A minibinder against a protein-disulfide reductase from Oligohymenophorea

The starting design is a largely helical minibinder of 86 residues, rich in glutamate and aspartate. It has no well-defined seat on its target, a protein-disulfide reductase from Oligohymenophorea, or possibly one domain of that protein. The structures and binding effects described here, however plausible, are computed and have not been measured.

The target's sequence is MDSKKEVKEFSLGQTFLGKNGLLDVSPLKTNKVTCLYFSASYCPPCQAFTPLLIDFYNEVNAEDKVLEIILIPFDQTEDEFKIYYKPMPWLAIQLGDERIAKFTSHFKVTKIPKLIVLKQNGEVASGSGRIEVMTDGEDAFHKWRQLVEQ

The starting binder's sequence is ELEEELEEIIEEMAEEEEALAKEFLFWAIRVMDPEYEDDILPRMTYDELFEKAMEIFRELGEGEQEEYLEEFREYYESDFDDDDDQ

Backbone model:
């Protein structure tokens, strides 16, 4: 019976905000590396890291889209969220979505910005994505791809 | 002097993790000089960012230096973790 996916295969849901509006995808069911980015516009370290992450994302995805990032936002108003998300080229969870709290608790996120790299079964491949992007640049992605494909 | 205070802030971050100090320097440069070319900053090393930040800071008037130092010391204070009061 193949419906017995183990409880350790964590689901991210299917509905996400993209640059062209809401869409249904299963990020962990693709051949992309998937990351969760916990962030907020009011946070100075997030303000510092987000532009670096955008450059990283665009560099890694320059030829083929092989990296997916999902913003998990902590902004307090829709206006702040929309302004913050506007330059980001990736997916987001909408403000007010119950998954924001669920993911925060499940992944034990206590500080932002936090970039978590996920394996295809939803387990954490790296909890140190922020530091890895800053120290390794594009090489961080190559290391993640190998970890995720194990 | 005010330069030494900035150096101390940066060195304390770097003692914990150099990447965190780089992140701060990237942010600080953009705050002090919004006209600086953003596409160069992500490619700079820690030493290059440090030297650039000190160069910009040094050219500011003392009043501006004091204001920026106050803002820089608060870099982590608006962290998400502050919602422990629930």
């Amino acid at each position: 019976m193949d419906s017995k996916k183990e409880v350790k295969e964590f689901s991210l849901g299917q509905t996400f905000l993209g640059k062209n509006g809401l869409l249904d995808v299963s990020p962990l069911k693709t051949n992309k590396v998937t990351c969760l980015y916990f962030s907020a516009s009011y946070c100075p370290p997030c303000q510092a890291f987000t532009p670096l992450l955008i450059d990283f994302y665009n560099e890694v995805n320059a030829e083929d889209k092989v990296l997916e990032i999902i913003l998990i936002p902590f902004d307090q108003t829709e206006d702040e969220f929309k302004i913050y998300y506007k330059p980001m080229p990736w997916l987001a969870i909408q403000l007010g979505d119950e998954r924001i709290a669920k993911f925060t608790s499940h992944f034990k996120v206590t500080k932002i910005p936090k970039l978590i790299v996920l394996k295809q079964n939803g387990e954490v491949a790296s909890g140190s994505g922020r530091i890895e992007v800053m120290t390794d640049g594009e090489d961080a992605f190559h290391k993640w791809r190998q970890l995720v494909e194990q | 002097e005010l330069e030494e205070e900035l150096e101390e802030i940066i060195e304390e971050m770097a003692e914990e993790e150099e990447a965190l100090a780089k992140e701060f320097l990237f942010w600080a440069i953009r705050v002090m000089d919004p006209e600086y070319e953003d596409d160069i900053l992500p490619r700079m090393t820690y030493d290059e960012l440090f030297e650039k930040a000190m160069e910009i800071f040094r050219e500011l008037g003392e009043g501006e230096q004091e204001e920026y130092l106050e803002e820089f010391r608060e870099y982590y204070e608006s962290d998400f973790d502050d919602d422990d009061d629930q």

Each candidate carries a few mutations made to the running best, initially the starting design, and is compared with it. Mutated positions always belong to the binder.

Adding E to A at position 23 and D to L at position 38 should make predicted binding weaker. These mutations remove acids from the second and third helices in favor of nonpolar side chains. The binder has no reliable placement before or after, so no contact explains the decline, and the starting design remains the running best.

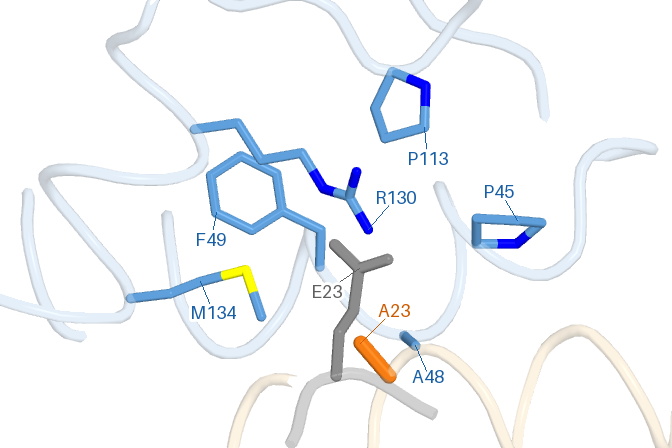
E to A at position 23 is shown with target P45, A48, F49, R130 and M134, the old side chain in gray, the new one in orange and the target's residues in blue. Dashes in these pictures mark polar contacts in a single prediction; the text goes by what most predictions agree on, which may be fewer bonds.

Binding with E to L at position 17, A to M at position 19 and S to R at position 78 is predicted to worsen. The candidate adds greasy bulk to a loop and the second helix, and a positive charge to the fifth helix. Its position on the target stays uncertain, and it is set aside.

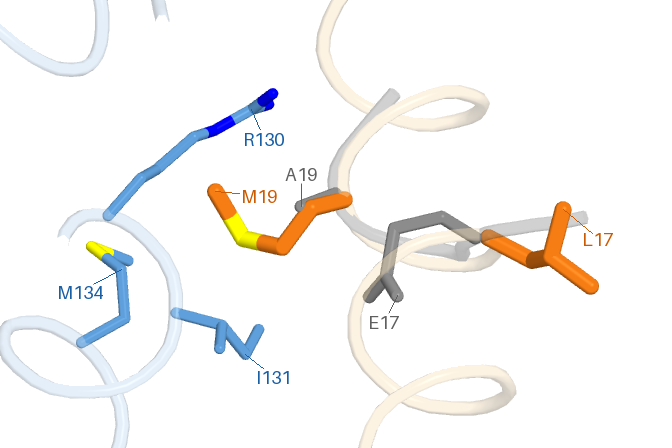
A to M at position 19 and E to L at position 17 are shown with target R130, I131 and M134, the old binder laid onto the new pose.

Together, F to L at position 26, Y to E at position 75 and D to V at position 81 make computed binding weaker. Aromatic rings disappear from the second and fifth helices, and the loop at the binder's tail loses an acid. Without a settled complex, the cause cannot be traced, and the mutations are dropped.

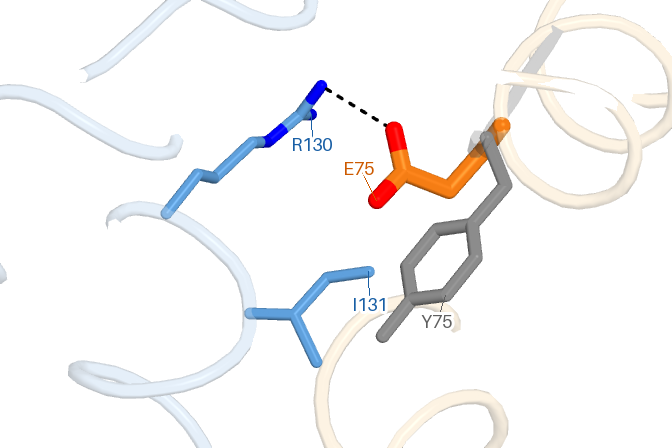
Y to E at position 75 is shown with target R130 and I131, the old binder laid onto the new pose.

Introducing E to H at position 23 and Y to R at position 75 is expected to weaken binding. The pair makes this acidic binder less negative, but no dependable docking emerges, and the starting design stands.

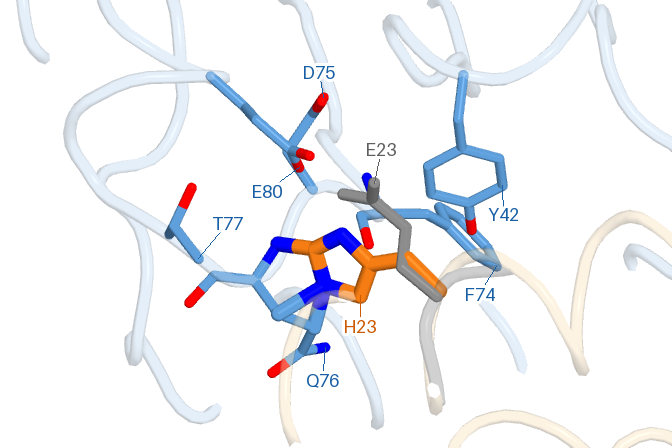
E to H at position 23 is shown with target Y42, F74, D75, Q76, T77 and E80, the old binder laid onto the new pose.

Modelled binding with L to D at position 20 and K to E at position 22 worsens. Here the charge moves the other way, with extra acids on the second helix. The placement is still unresolved and offers no explanation, and neither mutation is kept.

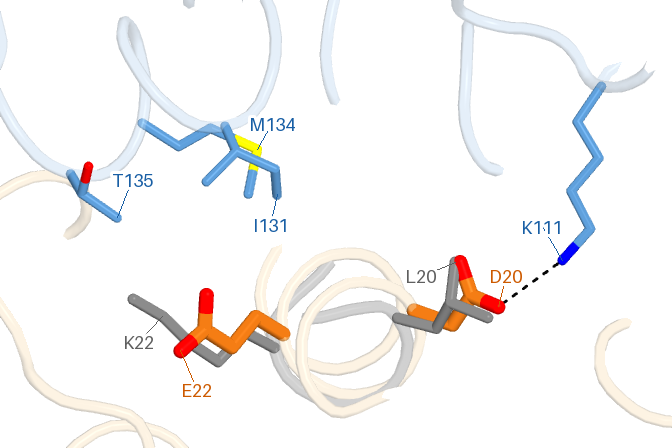
L to D at position 20 and K to E at position 22 are shown with target K111, I131, M134 and T135, the old binder laid onto the new pose.

The combination of P to K at position 42, G to K at position 63 and D to L at position 82 makes predicted binding stronger. The binder now takes up a defined position. Its K42, in the third helix, lies against target D55 and forms a salt bridge with it, while its L82, in the tail, rests on target I112. Binder K63, in the fifth helix, makes no lasting contact. A charge pair and a hydrophobic contact plausibly anchor different parts of the chain, and replacing proline and glycine may also steady the helices. The contributions cannot be separated, and all three mutations enter the new running best.

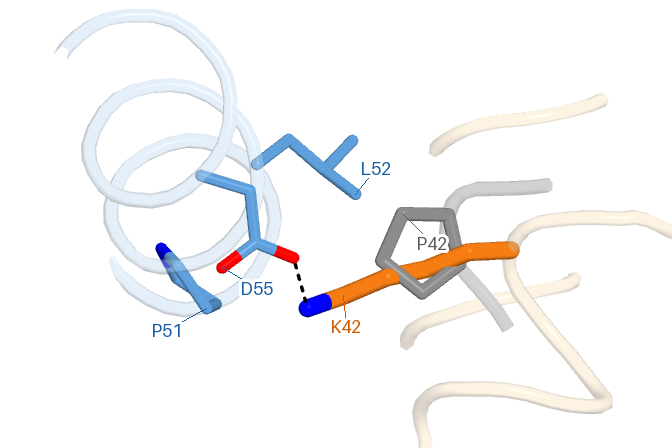
P to K at position 42 is shown with target P51, L52 and D55.

Adding F to Y at position 26 and S to E at position 78 should make binding tighter, by prediction. Binder F26 lay against target A48 and L52, and tyrosine keeps that footing while extending it to P51. Binder S78 had no regular partner, whereas the longer glutamate grazes the target's Y42 to P45 stretch, along with K111 and I112. Slightly broader coverage at either site could account for the gain. Both mutations are carried forward.

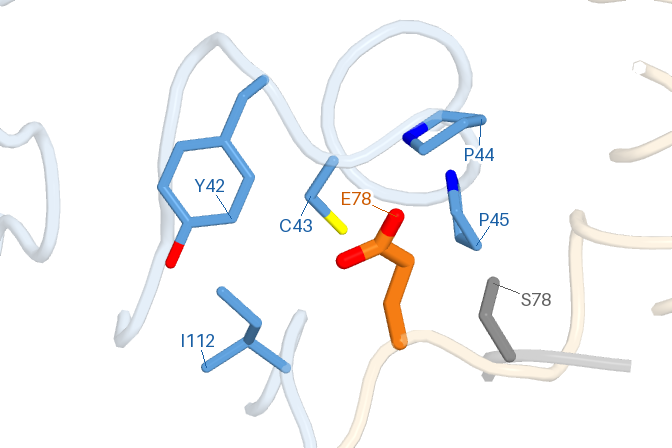
S to E at position 78 is shown with target Y42, C43, P44, P45 and I112.

Binding with D to L at position 38, D to S at position 39 and E to V at position 74 is predicted to improve. None of these acids held a steady contact. Binder L38 now settles on target P51 and L52, a nonpolar patch well suited to leucine, while V74 brushes target P44 and S39 stays free. Elsewhere, binder E23 gains packing on target F49, Y75 on A48 and F80 on P45. Binder Y26 leaves target A48, and K42 gives up its packing on P51 and D55 but keeps the salt bridge.

This candidate becomes the running best. The leucine at position 38 also appeared in the first candidate, which fared worse, so any benefit it brings seems to depend on the rest of the interface.

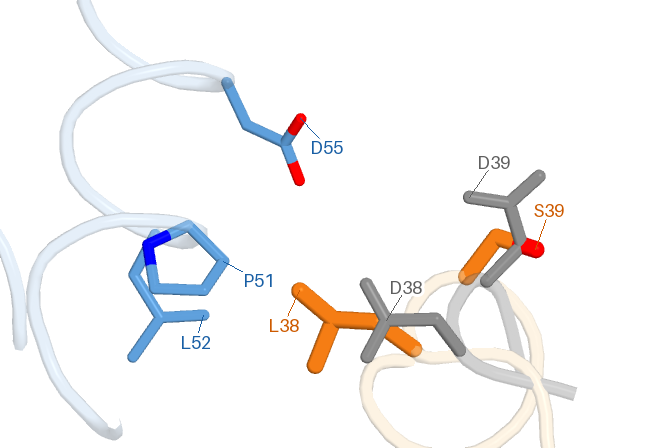
D to L at position 38 and D to S at position 39 are shown with target P51, L52 and D55.

L to M at position 38 and K to A at position 42 make computed binding much weaker. Binder L38 covered target P51 and L52, and K42 leaned on L52 while pairing with D55. After the change, the binder has no reliable placement. Methionine is still hydrophobic, but alanine has neither lysine's reach nor its charge, so the lost salt bridge is a likely, though unisolated, cause. The running best keeps L38 and K42.

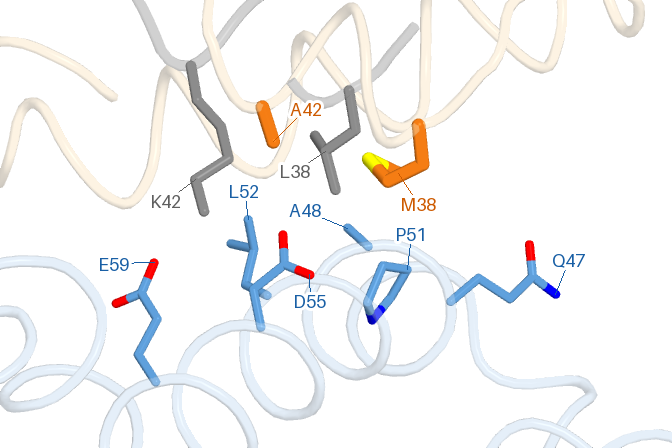
L to M at position 38 and K to A at position 42 are shown with target Q47, A48, P51, L52, D55 and E59.

Putting E to D at position 17, L to Y at position 20 and E to D at position 23 into the binder is expected to weaken binding greatly. Binder E17 only skimmed target T135, but L20 sat on I131, and E23 lay against A48, F49 and M134 while forming a salt bridge with R130. The candidate loses its defined seat. Aspartate keeps the charge at position 23 but is a methylene shorter, perhaps too short to both pack and pair, and tyrosine may crowd position 20. It is discarded.

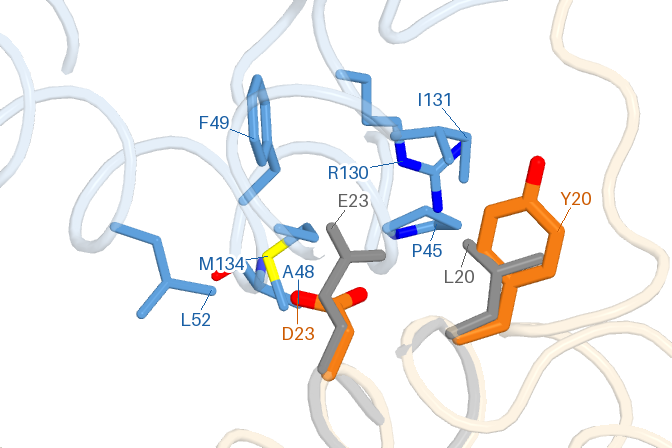
E to D at position 23 and L to Y at position 20 are shown with target A48, F49, L52, R130, I131 and M134, the variant laid onto the earlier design's pose.

Modelled binding with E to Y at position 23 and Y to L at position 26 worsens sharply. The docking again becomes uncertain. Tyrosine cannot replace binder E23's salt bridge to target R130, and its ring may fit poorly among target A48, F49 and M134. Binder Y26, which rested on target L52, is replaced at the same time, so the blame cannot be assigned. The running best is unchanged.

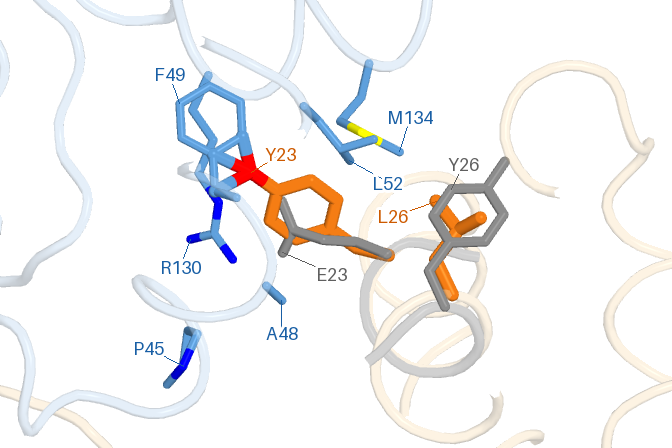
E to Y at position 23 and Y to L at position 26 are shown with target P45, A48, F49, L52, R130 and M134.

Y to H at position 75 and L to N at position 82 make predicted binding weaker. Binder Y75 spanned target P44, P45 and A48, and the smaller histidine reaches only the prolines. Binder L82 nestled against target F74, T110 and I112, with a backbone hydrogen bond to T110, whereas asparagine merely grazes K111. Binder F80 also leaves target C43, P44 and P45, although V74 gains packing on P44, and E78 and D79 on P45. The new contacts apparently do not repay the lost hydrophobic cover, and the pair is not kept.

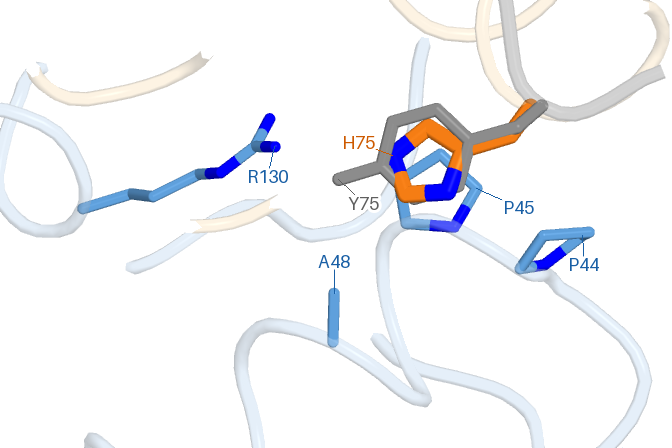
Y to H at position 75 is shown with target P44, P45, A48 and R130.

Adding Y to L at position 26, Y to D at position 75 and D to G at position 83 should make predicted binding far weaker. Binder L26 still meets target L52, and position 83 has no steady partner either way. The clearest change is at position 75, where aspartate only brushes target P44 in place of tyrosine's broad contact. Aromatic rings stack well on prolines, which a short, charged side chain is ill suited to cover. Binder Y76 moves onto the prolines and F80 onto target I112, but F80 loses P45 and binder W27 loses its packing on Q47. The missing ring at position 75 is the leading suspect, and the candidate is dropped.

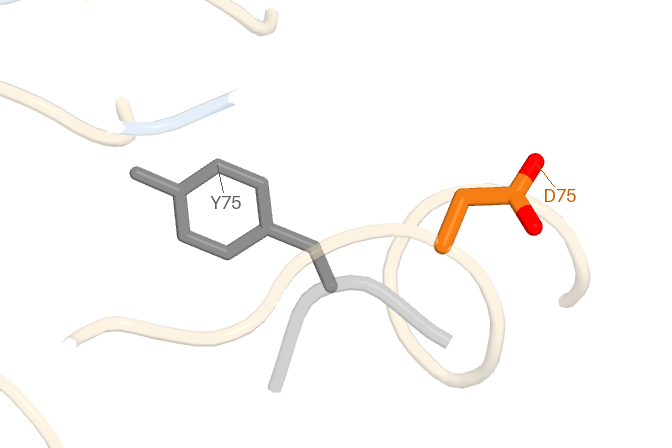
Y to D at position 75 is shown with the old binder laid onto the new pose and no target residue close enough to be drawn.

Binding with Y to E at position 75, D to E at position 81 and L to M at position 82 is predicted to worsen greatly. No dependable arrangement survives. Binder D81 had only glanced off target T110 and K111, and both tail substitutions are chemically mild, though L82 was well engaged. Suspicion falls again on an acid replacing the ring that covered target P44, P45 and A48. The running best retains Y75.

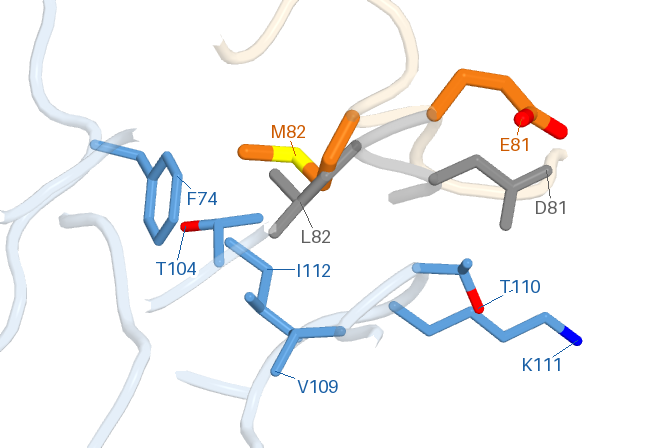
L to M at position 82 and D to E at position 81 are shown with target F74, T104, V109, T110, K111 and I112.

E to N at position 17 and F to K at position 80 make computed binding stronger. The binder shifts on the target, and position 17 trades a faint touch on target T135 for one on I131. Binder F80 lay on target C43, P44 and P45 and made a backbone hydrogen bond to I112, whereas K80 has a backbone hydrogen bond to target K111. Binder E78 and D79 move onto target P45, D79 gains a salt bridge with R130, and binder L82 leaves target F74. Since a well-packed ring is lost, the gain probably comes from the rearrangement as a whole. Both mutations join the running best.

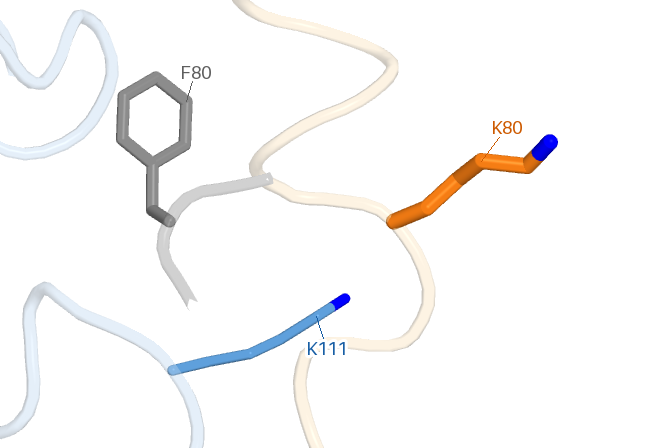
F to K at position 80 is shown with target K111, the old binder laid onto the new pose.

Introducing L to W at position 20 and E to R at position 23 is expected to make binding much weaker. The binder no longer finds a consistent site. Arginine would put a positive charge where binder E23 paired with target R130, and tryptophan is far bulkier than the leucine that sat on target I131. Repulsion and crowding are both plausible, and neither mutation is retained.

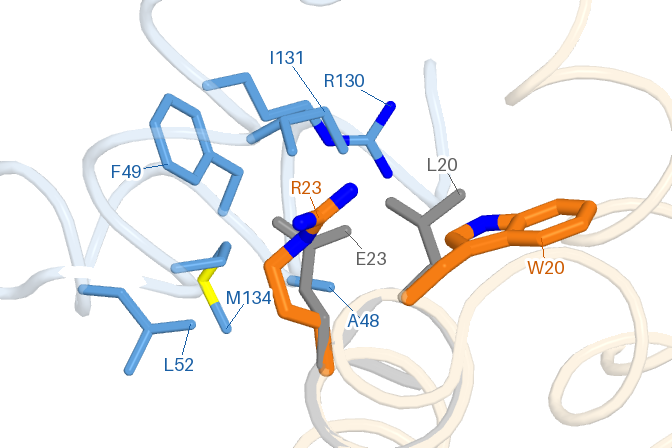
E to R at position 23 and L to W at position 20 are shown with target A48, F49, L52, R130, I131 and M134, the variant laid onto the earlier design's pose.

Modelled binding with L to D at position 20 and E to K at position 62 worsens. Binder position 20 exchanges its hydrophobic contact with target I131 for a salt bridge to R130, while position 62, in the fifth helix, stays out of steady contact. Binder E23 gains a hydrogen bond to the backbone of target F49 and packing on L52, and binder L82 reaches target P113, but binder D79 slips off target P45. The new bridge may add little because R130 already has acidic partners in the running best, which stays as it is.

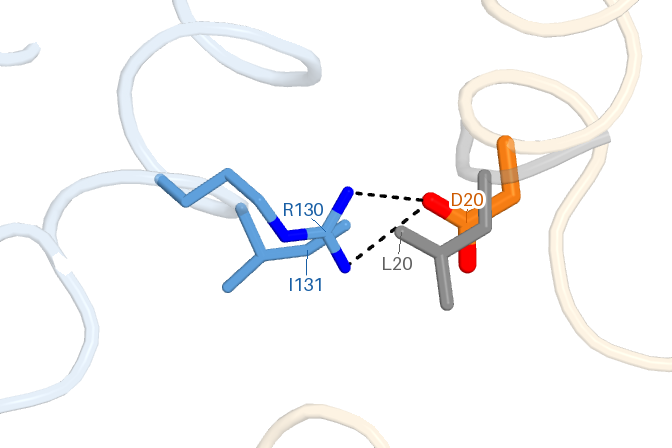
L to D at position 20 is shown with target R130 and I131.

The set of E to D at position 23, Y to D at position 26 and D to G at position 84 makes predicted binding far weaker. The complex loses its defined geometry. Binder D84, in the tail, had no regular contact, but the other mutations shorten the acid that reached target R130 and place a charge where a ring lay on target L52. Either could unseat the second helix, and the candidate is set aside.

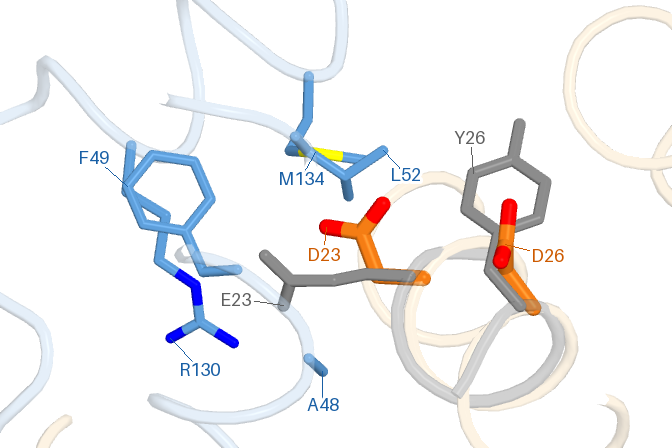
E to D at position 23 and Y to D at position 26 are shown with target A48, F49, L52, R130 and M134, the variant laid onto the earlier design's pose.

Adding L to D at position 20 and D to A at position 79 should leave predicted binding about the same. Binder D20 again gives up target I131 and pairs with R130, while A79 loses the salt bridge to R130 and only grazes P45. In the binder's tail, D83 also pairs with target R130, L82 packs against P113 and Q86 against G127. The arginine seems to swap partners at little net cost, which suggests that aspartate at position 20 is tolerable in some settings. The running best is kept.

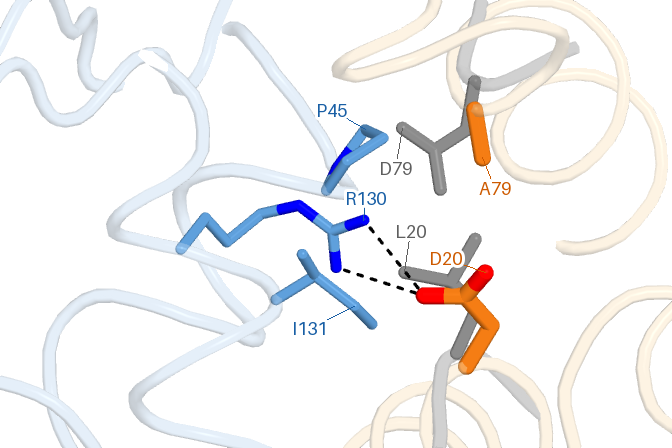
D to A at position 79 and L to D at position 20 are shown with target P45, R130 and I131.

The best design overall is therefore the candidate that introduced N17 and K80, which also inherits Y26, L38, S39, K42, K63, V74, E78 and L82. It is predicted to bind far better than the start, with a confidently modelled interface.

Its sequence is ELEEELEEIIEEMAEENEALAKEFLYWAIRVMDPEYELSILKRMTYDELFEKAMEIFRELGEKEQEEYLEEFRVYYEEDKDLDDDQ

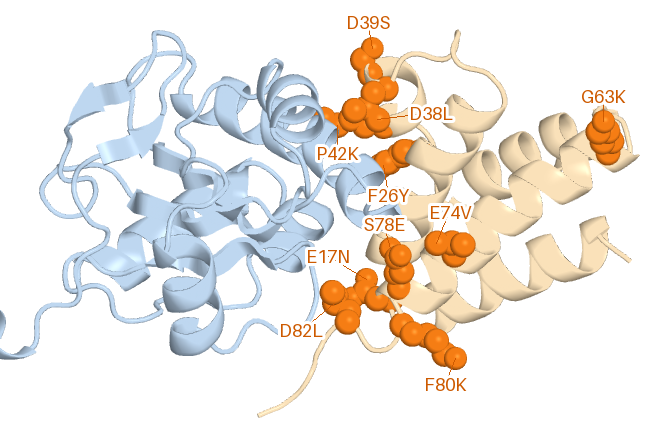
The whole final complex is shown with the target in pale blue, the binder in pale orange and the side chains that differ from the start as orange spheres.

The predictions favor a binder that covers the target's mostly nonpolar helical surface from P44 to L52 and pairs with the charges beside it. On the binder's second helix, they favor glutamate at position 23, long enough to lie against target A48, F49 and M134 and reach R130. Around it, binder A19 meets target M134, L20 meets I131 and Y26 meets L52, while W27 packs against P44, Q47 and A48 and hydrogen-bonds to Q47. On the third helix, they favor leucine at position 38 over target P51 and L52, and lysine at position 42 for target D55. On the fifth, they favor tyrosine at position 75 across target P44, P45 and A48, with binder V74, E78 and D79 around the prolines and D79 also pairing with R130. In the tail, binder K80 makes a backbone hydrogen bond to target K111, and leucine is the favored residue at position 82, although its contacts vary with the pose.

The predictions disfavor candidates that shorten, neutralize or reverse the acid at position 23, put large rings at position 20, replace the tyrosine at position 26 or 75, or strip the lysine from position 42. Because the mutations always came in groups, these preferences are inferences, best supported at positions 23 and 75, where varied replacements repeatedly accompany weaker computed binding.